The target is 7,8-dihydroneopterin aldolase from Wohlfahrtiimonas: MDTVIIRNLKAEAIIGIYDFERVAKQPVIISLEMAWDNKKPASTEDIADALDYEKVSKSVKALIESSSFQLVETLAETIAEHVLTTYGTQSLYLELKKPNAIDFTDYVGLSMTRTRADYA

The starting binder is a nanobody, numbered sequentially along its chain: QVQLVESGGGLVQPGGSLRLSCAASGFTVDEHIMTWVRQAPGKGPEWIAVIIYDVIMIRTDSTKGRFTISRDNAKNTLYLQMTSLKPEDTALYYCAKARHIFGWDSIDYRGPGTQVTVSS

Folding the sequences together gives this model.
Amino acid sequence: MDTVIIRNLKAEAIIGIYDFERVAKQPVIISLEMAWDNKKPASTEDIADALDYEKVSKSVKALIESSSFQLVETLAETIAEHVLTTYGTQSLYLELKKPNAIDFTDYVGLSMTRTRADYA
Amino acid sequence: QVQLVESGGGLVQPGGSLRLSCAASGFTVDEHIMTWVRQAPGKGPEWIAVIIYDVIMIRTDSTKGRFTISRDNAKNTLYLQMTSLKPEDTALYYCAKARHIFGWDSIDYRGPGTQVTVSS
Repeated sequence: MDTVIIRNLKAEAIIGIYDFERVAKQPVIISLEMAWDNKKPASTEDIADALDYEKVSKSVKALIESSSFQLVETLAETIAEHVLTTYGTQSLYLELKKPNAIDFTDYVGLSMTRTRADYA
Repeated sequence: QVQLVESGGGLVQPGGSLRLSCAASGFTVDEHIMTWVRQAPGKGPEWIAVIIYDVIMIRTDSTKGRFTISRDNAKNTLYLQMTSLKPEDTALYYCAKARHIFGWDSIDYRGPGTQVTVSS
């Protein structure tokens, strides 16, 4: 299945359970691979047939920067649900990274695959 | 001076519809997290929906598909369109400006609320 990729979308959010995490934003990095039939827009040259990755990126960044969840799992589910229910993609892969959470790592985080049916 | 004033509540029969309005002054609704919350007698407060930029999220399963949040930036007004009303929808409905989505302690301002009563 073809995908549309948003790689390493940079945002800042309140995320985590520790007292210092509750009062200051930290970097959150999101990657999305969204299922899409890329042959159709390639053949029609009609922008309406393409997934609008600029709109997806802006809305996901706004969602992350407006959130204050304790768990990265909750934030990731919220992002996946938003993308799948708002845009026409039927499935996505999501990776969430916290690059500043553990100073002796490059990042910690999670990944998931979700479908629109997971939120029906 | 920030103010939020709700209107449009009232007595309605089951199955009926209401449109709640929230007139804002002192800030611009399209630049902030705006939400509808309800408080039924003897129950804790409940998030109904949130809107920020192009992101809309409906929180409660019981109102999903029946309630729609929107805003009119020219009138600086937030709306809650309610359909297929049920007696359990009886509550005091507030609009609020928040710093974070679904963060109770992040509500900066709220209105006095408008009463919705659903009974036969």

Every complex described here is a computed model, and every binding outcome is a prediction drawn from those models, not a measurement.

What happens when I33E puts a charge into the binder's CDR1? The mutant underperforms in silico, so the starting design remains the template, the best design so far. Neither has a reliable placement on the target, which leaves no contacts to explain the loss.

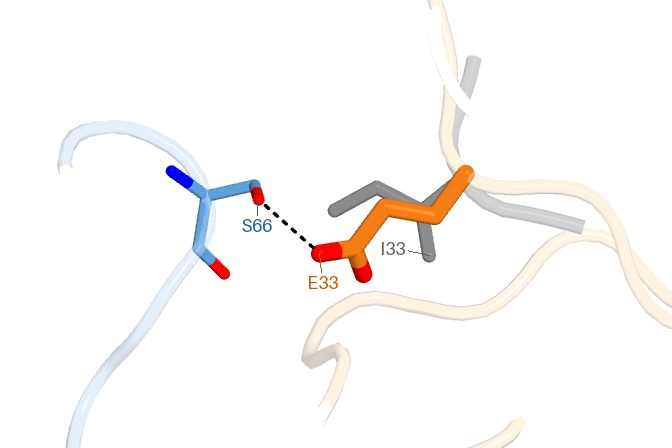
I33E near target S66, with the old side chain in gray, the new one in orange and the target in blue. In every panel, a dashed line is a polar contact in that particular model; the text goes by what most predictions agree on, which may be fewer bonds.

Can the binder's CDR3 spare a side chain, as in H100G? The calculation disfavors the mutant. Glycine removes a ring and loosens the backbone, and either could be costly, though the binding geometry is too uncertain to tell.

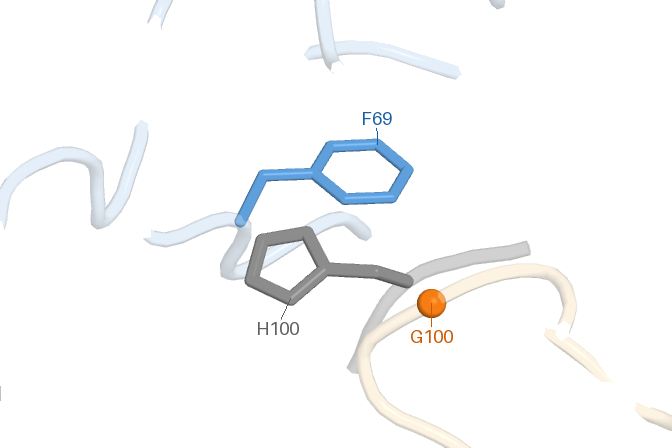
H100G with target F69, the old binder laid onto the new pose.

Does it matter if I101L swaps the next CDR3 residue for its isomer? It does: the mutant underperforms in silico. Leucine keeps the size and hydrophobicity but moves the branch, so shape may count here, although no dependable contacts confirm it.

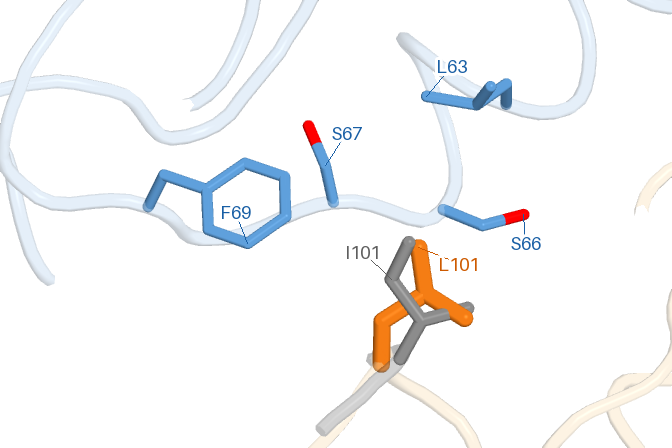
I101L with target L63, S66, S67 and F69.

How does a neutral polar group fare in CDR1, with I33N? It is disfavored by the calculation. The complex remains ill defined, but the losses with both asparagine and glutamate suggest that binder position 33 prefers a nonpolar side chain.

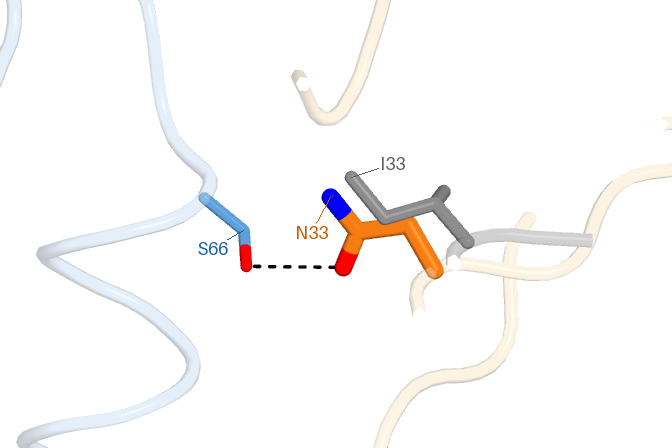
I33N beside target S66.

What about R99K, which trades one positive residue for another in CDR3? Lysine underperforms arginine in silico. Charge alone is apparently not enough, but neither model is settled enough to show what the arginine contributes.

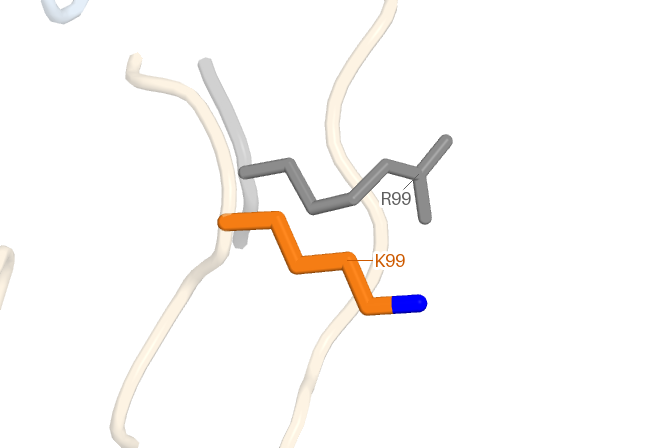
R99K, with no target residue close enough to be drawn.

Is there room for an aromatic ring, as in I101F? The calculation disfavors it. A broad, flat side chain may fit less well than isoleucine, though that is an inference from chemistry without a trustworthy interface to check.

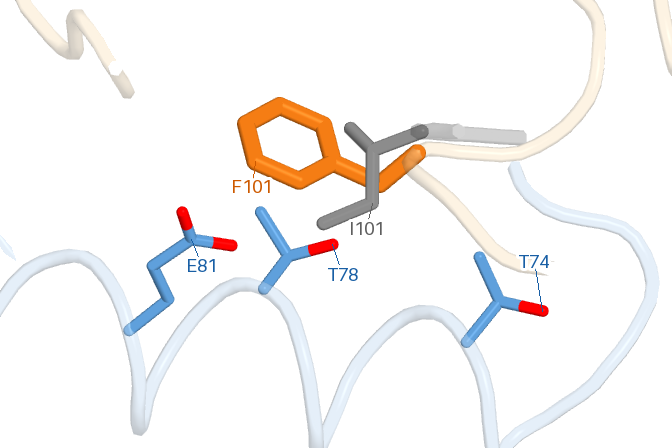
I101F with target T74, T78 and E81, the old binder laid onto the new pose.

Would the flexible amide of I101Q suit the same position? This mutant underperforms the template in silico. Its placement is also uncertain, and the loss of hydrophobic character is only a possible cause.

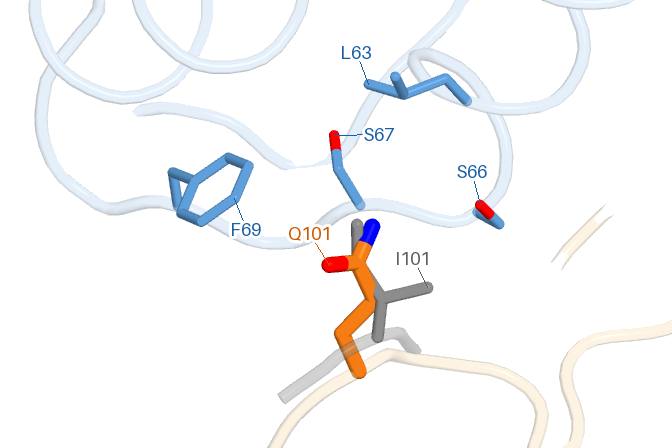
I101Q with target L63, S66, S67 and F69.

And if I101V keeps the branch in place but removes one carbon? Valine is disfavored by the calculation as well. There are still no reliable contacts, but the substitutions so far suggest that binder position 101 needs both the length and the shape of isoleucine.

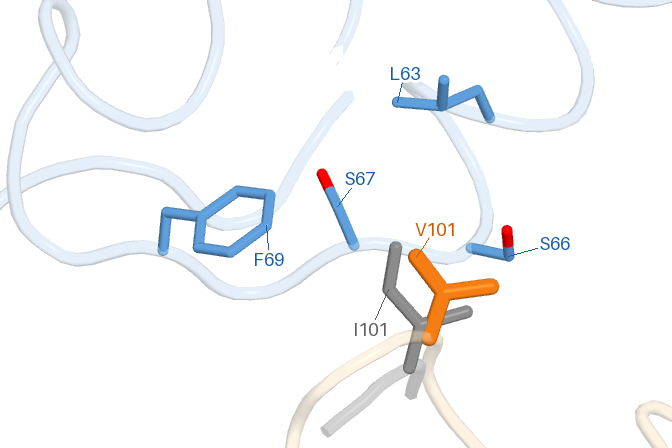
I101V with target L63, S66, S67 and F69.

What does the same trim do in CDR1, with I33V? The mutant outperforms the starting design in silico and becomes the template. The binder now takes a well-defined position, with its V33 just grazing target S66. So light a contact hardly explains the gain; perhaps a smaller residue that is still nonpolar lets the neighboring loops settle against the target.

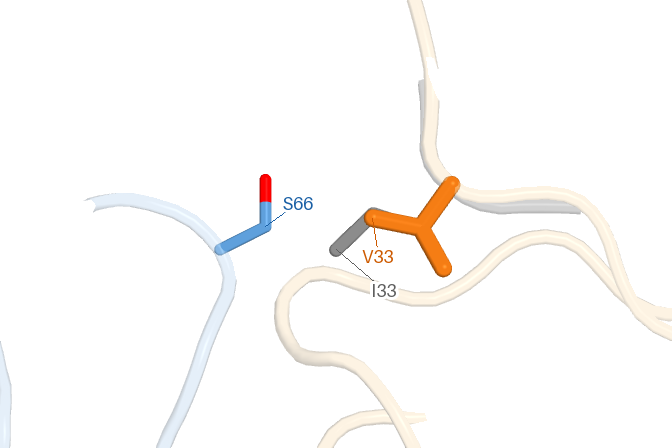
I33V beside target S66.

Does CDR2 need the hydroxyl that Y53F removes? The calculation rates the two about equally, and the template is kept. Binder Y53 lies against K58, S59 and A62 of the target, whereas F53 retains only A62. Neither the hydroxyl nor the extra contacts seem to contribute much.

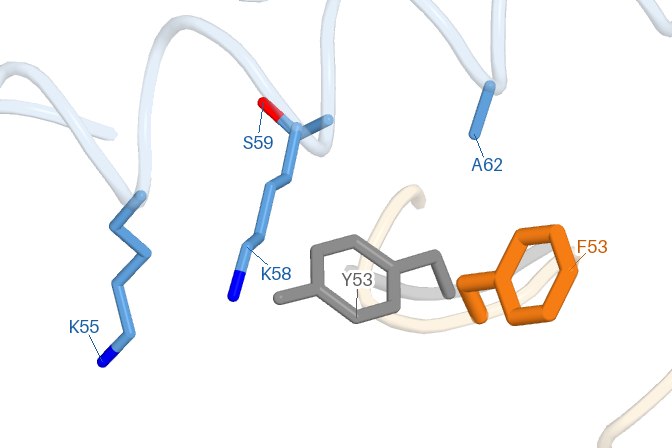
Y53F with target K55, K58, S59 and A62.

What comes of enlarging two side chains at once, in V33L+Y53W? The mutant underperforms by a wide margin in silico. In the template, binder V33 brushes target S66 and binder Y53 rests on target K58, S59 and A62, but the mutant has no dependable placement at all. Crowding is plausible, though the blame cannot be assigned to either mutation alone.

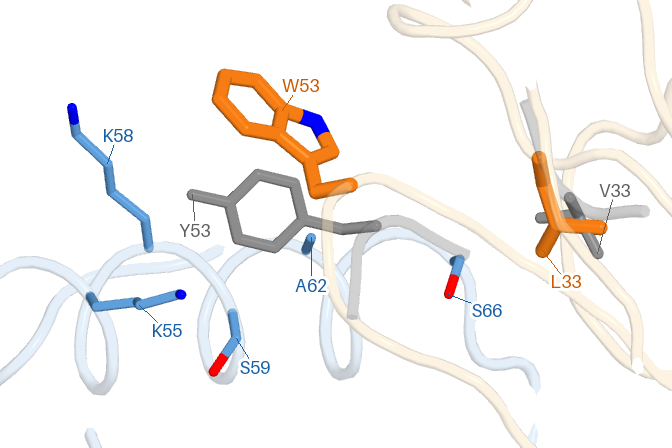
V33L+Y53W with target K55, K58, S59, A62 and S66.

How does CDR3 respond to the larger ring of H100Y? The calculation favors it, and the mutation is carried forward. Binder H100 touches target S66 and S68, and Y100 keeps both while also reaching target I14. The longer aromatic side chain probably helps by covering this hydrophobic loop residue, which would also fit the earlier loss with glycine.

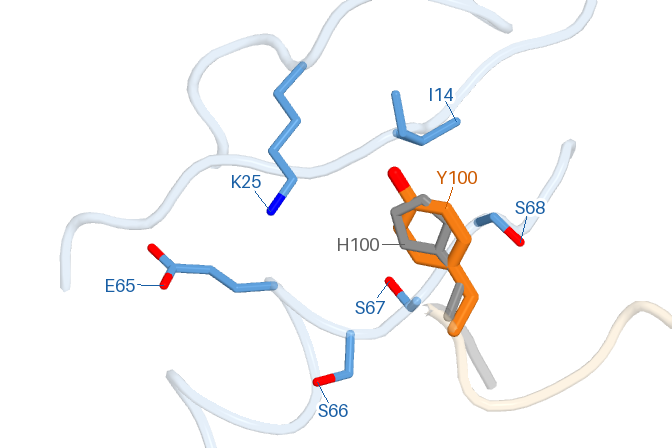
H100Y with target I14, K25, E65, S66, S67 and S68.

Can a short amide serve next door, with I101N? The mutant is strongly disfavored by the calculation. Binder I101 nestles against target S66, S67 and F69 and makes a backbone-to-backbone hydrogen bond with S66; with asparagine, the defined binding mode is lost. Asparagine has the same backbone groups, so the isoleucine side chain probably holds them in position through a close nonpolar fit. A fit that exacting could also explain the results for leucine, phenylalanine, glutamine and valine.

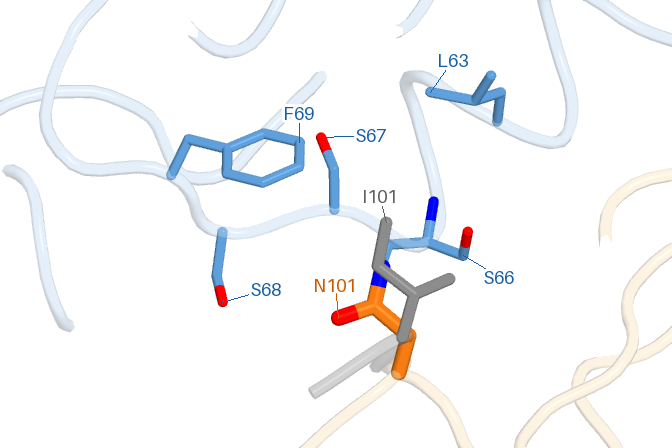
I101N with target L63, S66, S67, S68 and F69.

What if Y100D exchanges the ring for a carboxylate? The mutant falls far below the template in silico. Binder Y100 spans target I14, S66 and S68, while the aspartate version cannot be placed with confidence. A short, charged group is probably a poor cover for I14 and costly to withdraw from water.

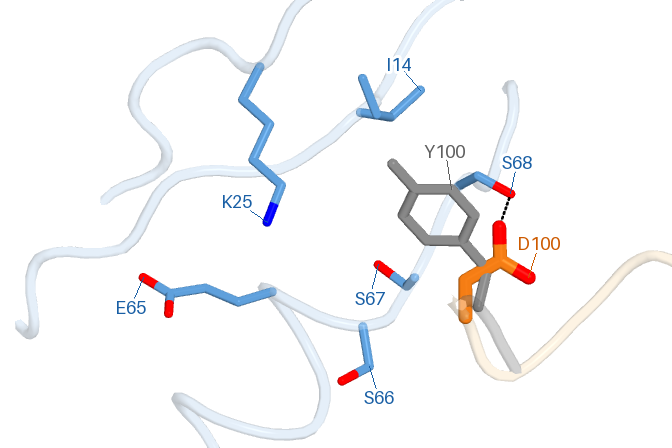
Y100D with target I14, K25, E65, S66, S67 and S68.

Does an extra carbon in CDR1 register, with V29L? The computed outcome is essentially unchanged, so the template keeps valine. Neither residue makes a lasting contact with the target, which is consistent with the indifference.

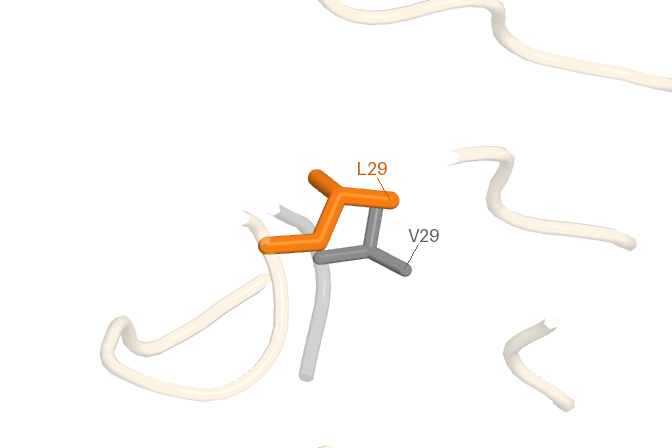
V29L, with no target residue close enough to be drawn.

How about M34S+Y53L, which shortens a CDR1 residue and removes a CDR2 ring? The pair performs about level with the template in silico and is not kept. Binder position 34 has no steady hold on the target in either form, and binder L53 meets target A62 as Y53 does in this template. That contact does not appear to need an aromatic ring.

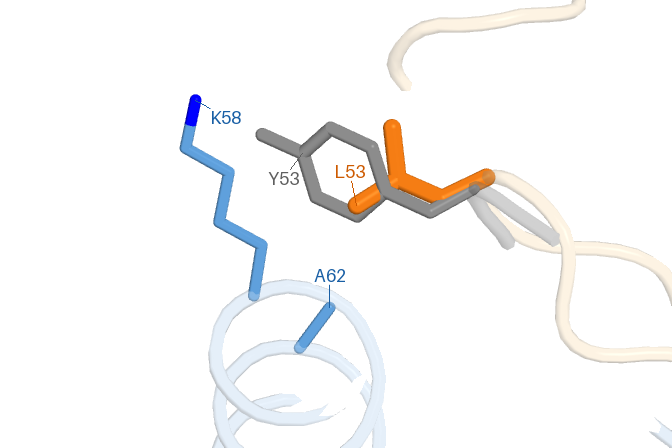
Y53L with target K58 and A62.

What follows when G103D gives a CDR3 glycine an acidic side chain? The mutant outperforms the template by a large margin in silico and replaces it. Binder G103 has no persistent target contact, whereas D103 forms a hydrogen bond with target S68. Elsewhere, binder R59 gains a salt bridge with target E81. A carboxylate is a good acceptor for a serine's hydrogen bond, and replacing glycine may also steady the loop, so the gain could reflect better seating of the whole binder.

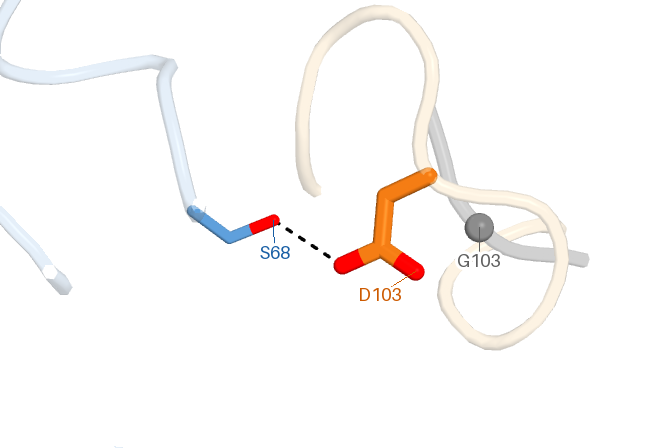
G103D beside target S68.

Where does I52V+Y53E land, with one CDR2 residue trimmed and its neighbor made acidic? It is favored by the calculation, and both mutations join the template. Binder position 52 rests on target S66 before and after, and position 53 stays on target A62, so the contacts do not explain the gain. Glutamate might complement the nearby target K58, but no salt bridge is seen, and neither mutation can be credited separately.

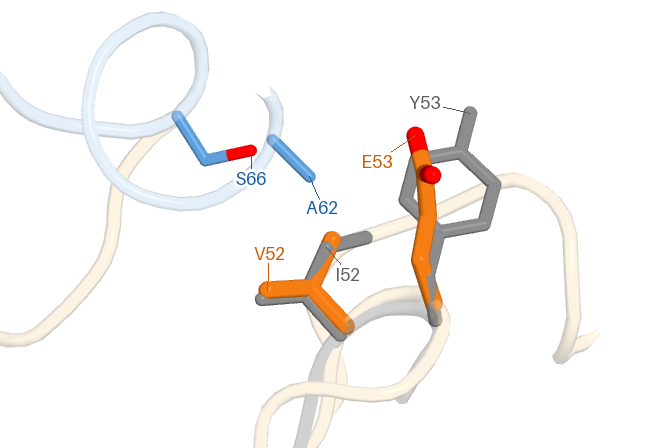
I52V+Y53E with target A62 and S66.

The best design overall carries I33V+I52V+Y53E+H100Y+G103D, has a confidently predicted interface and far outperforms the start in silico: QVQLVESGGGLVQPGGSLRLSCAASGFTVDEHVMTWVRQAPGKGPEWIAVIVEDVIMIRTDSTKGRFTISRDNAKNTLYLQMTSLKPEDTALYYCAKARYIFDWDSIDYRGPGTQVTVSS

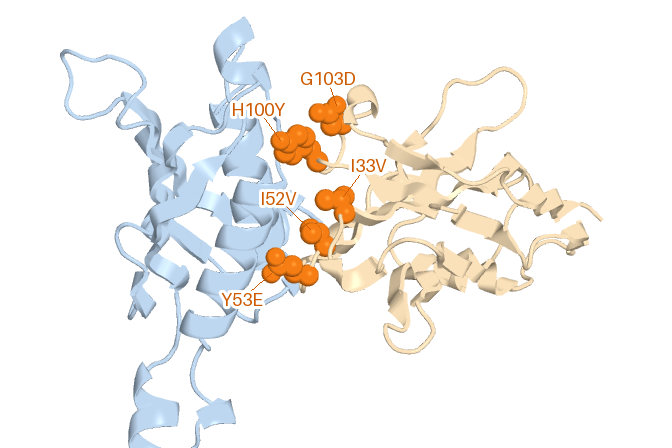
The whole final complex, with the target in pale blue, the binder in pale orange and the side chains that differ from the start as orange spheres.

What, then, does this target want from a binder? The predictions favor a CDR3 fitted closely around target S66 and the loop that follows it. Isoleucine at binder position 101 lies against target L63, S66, S67 and F69 and pairs its backbone with that of S66. Tyrosine at binder position 100 covers target S66, S67 and S68 and reaches I14, while aspartate at 103 supplies a hydrogen bond to target S68.

CDR2 covers the target's helices in the model. Binder V55 contacts target S59, L63 and H82, binder M57 contacts target T78, E81 and H82, and binder R59 pairs with target E81. These suggest two nonpolar side chains and a positive one, although no mutant tests them. Valine is the preferred residue among those tried at binder position 33, and V52 and E53 are favored as a pair, with position 53 otherwise fairly tolerant.

The predictions argue against replacing binder I101, even with a close relative, and against glycine or aspartate at 100, lysine at 99, polar residues at 33, and enlarging 33 and 53 together.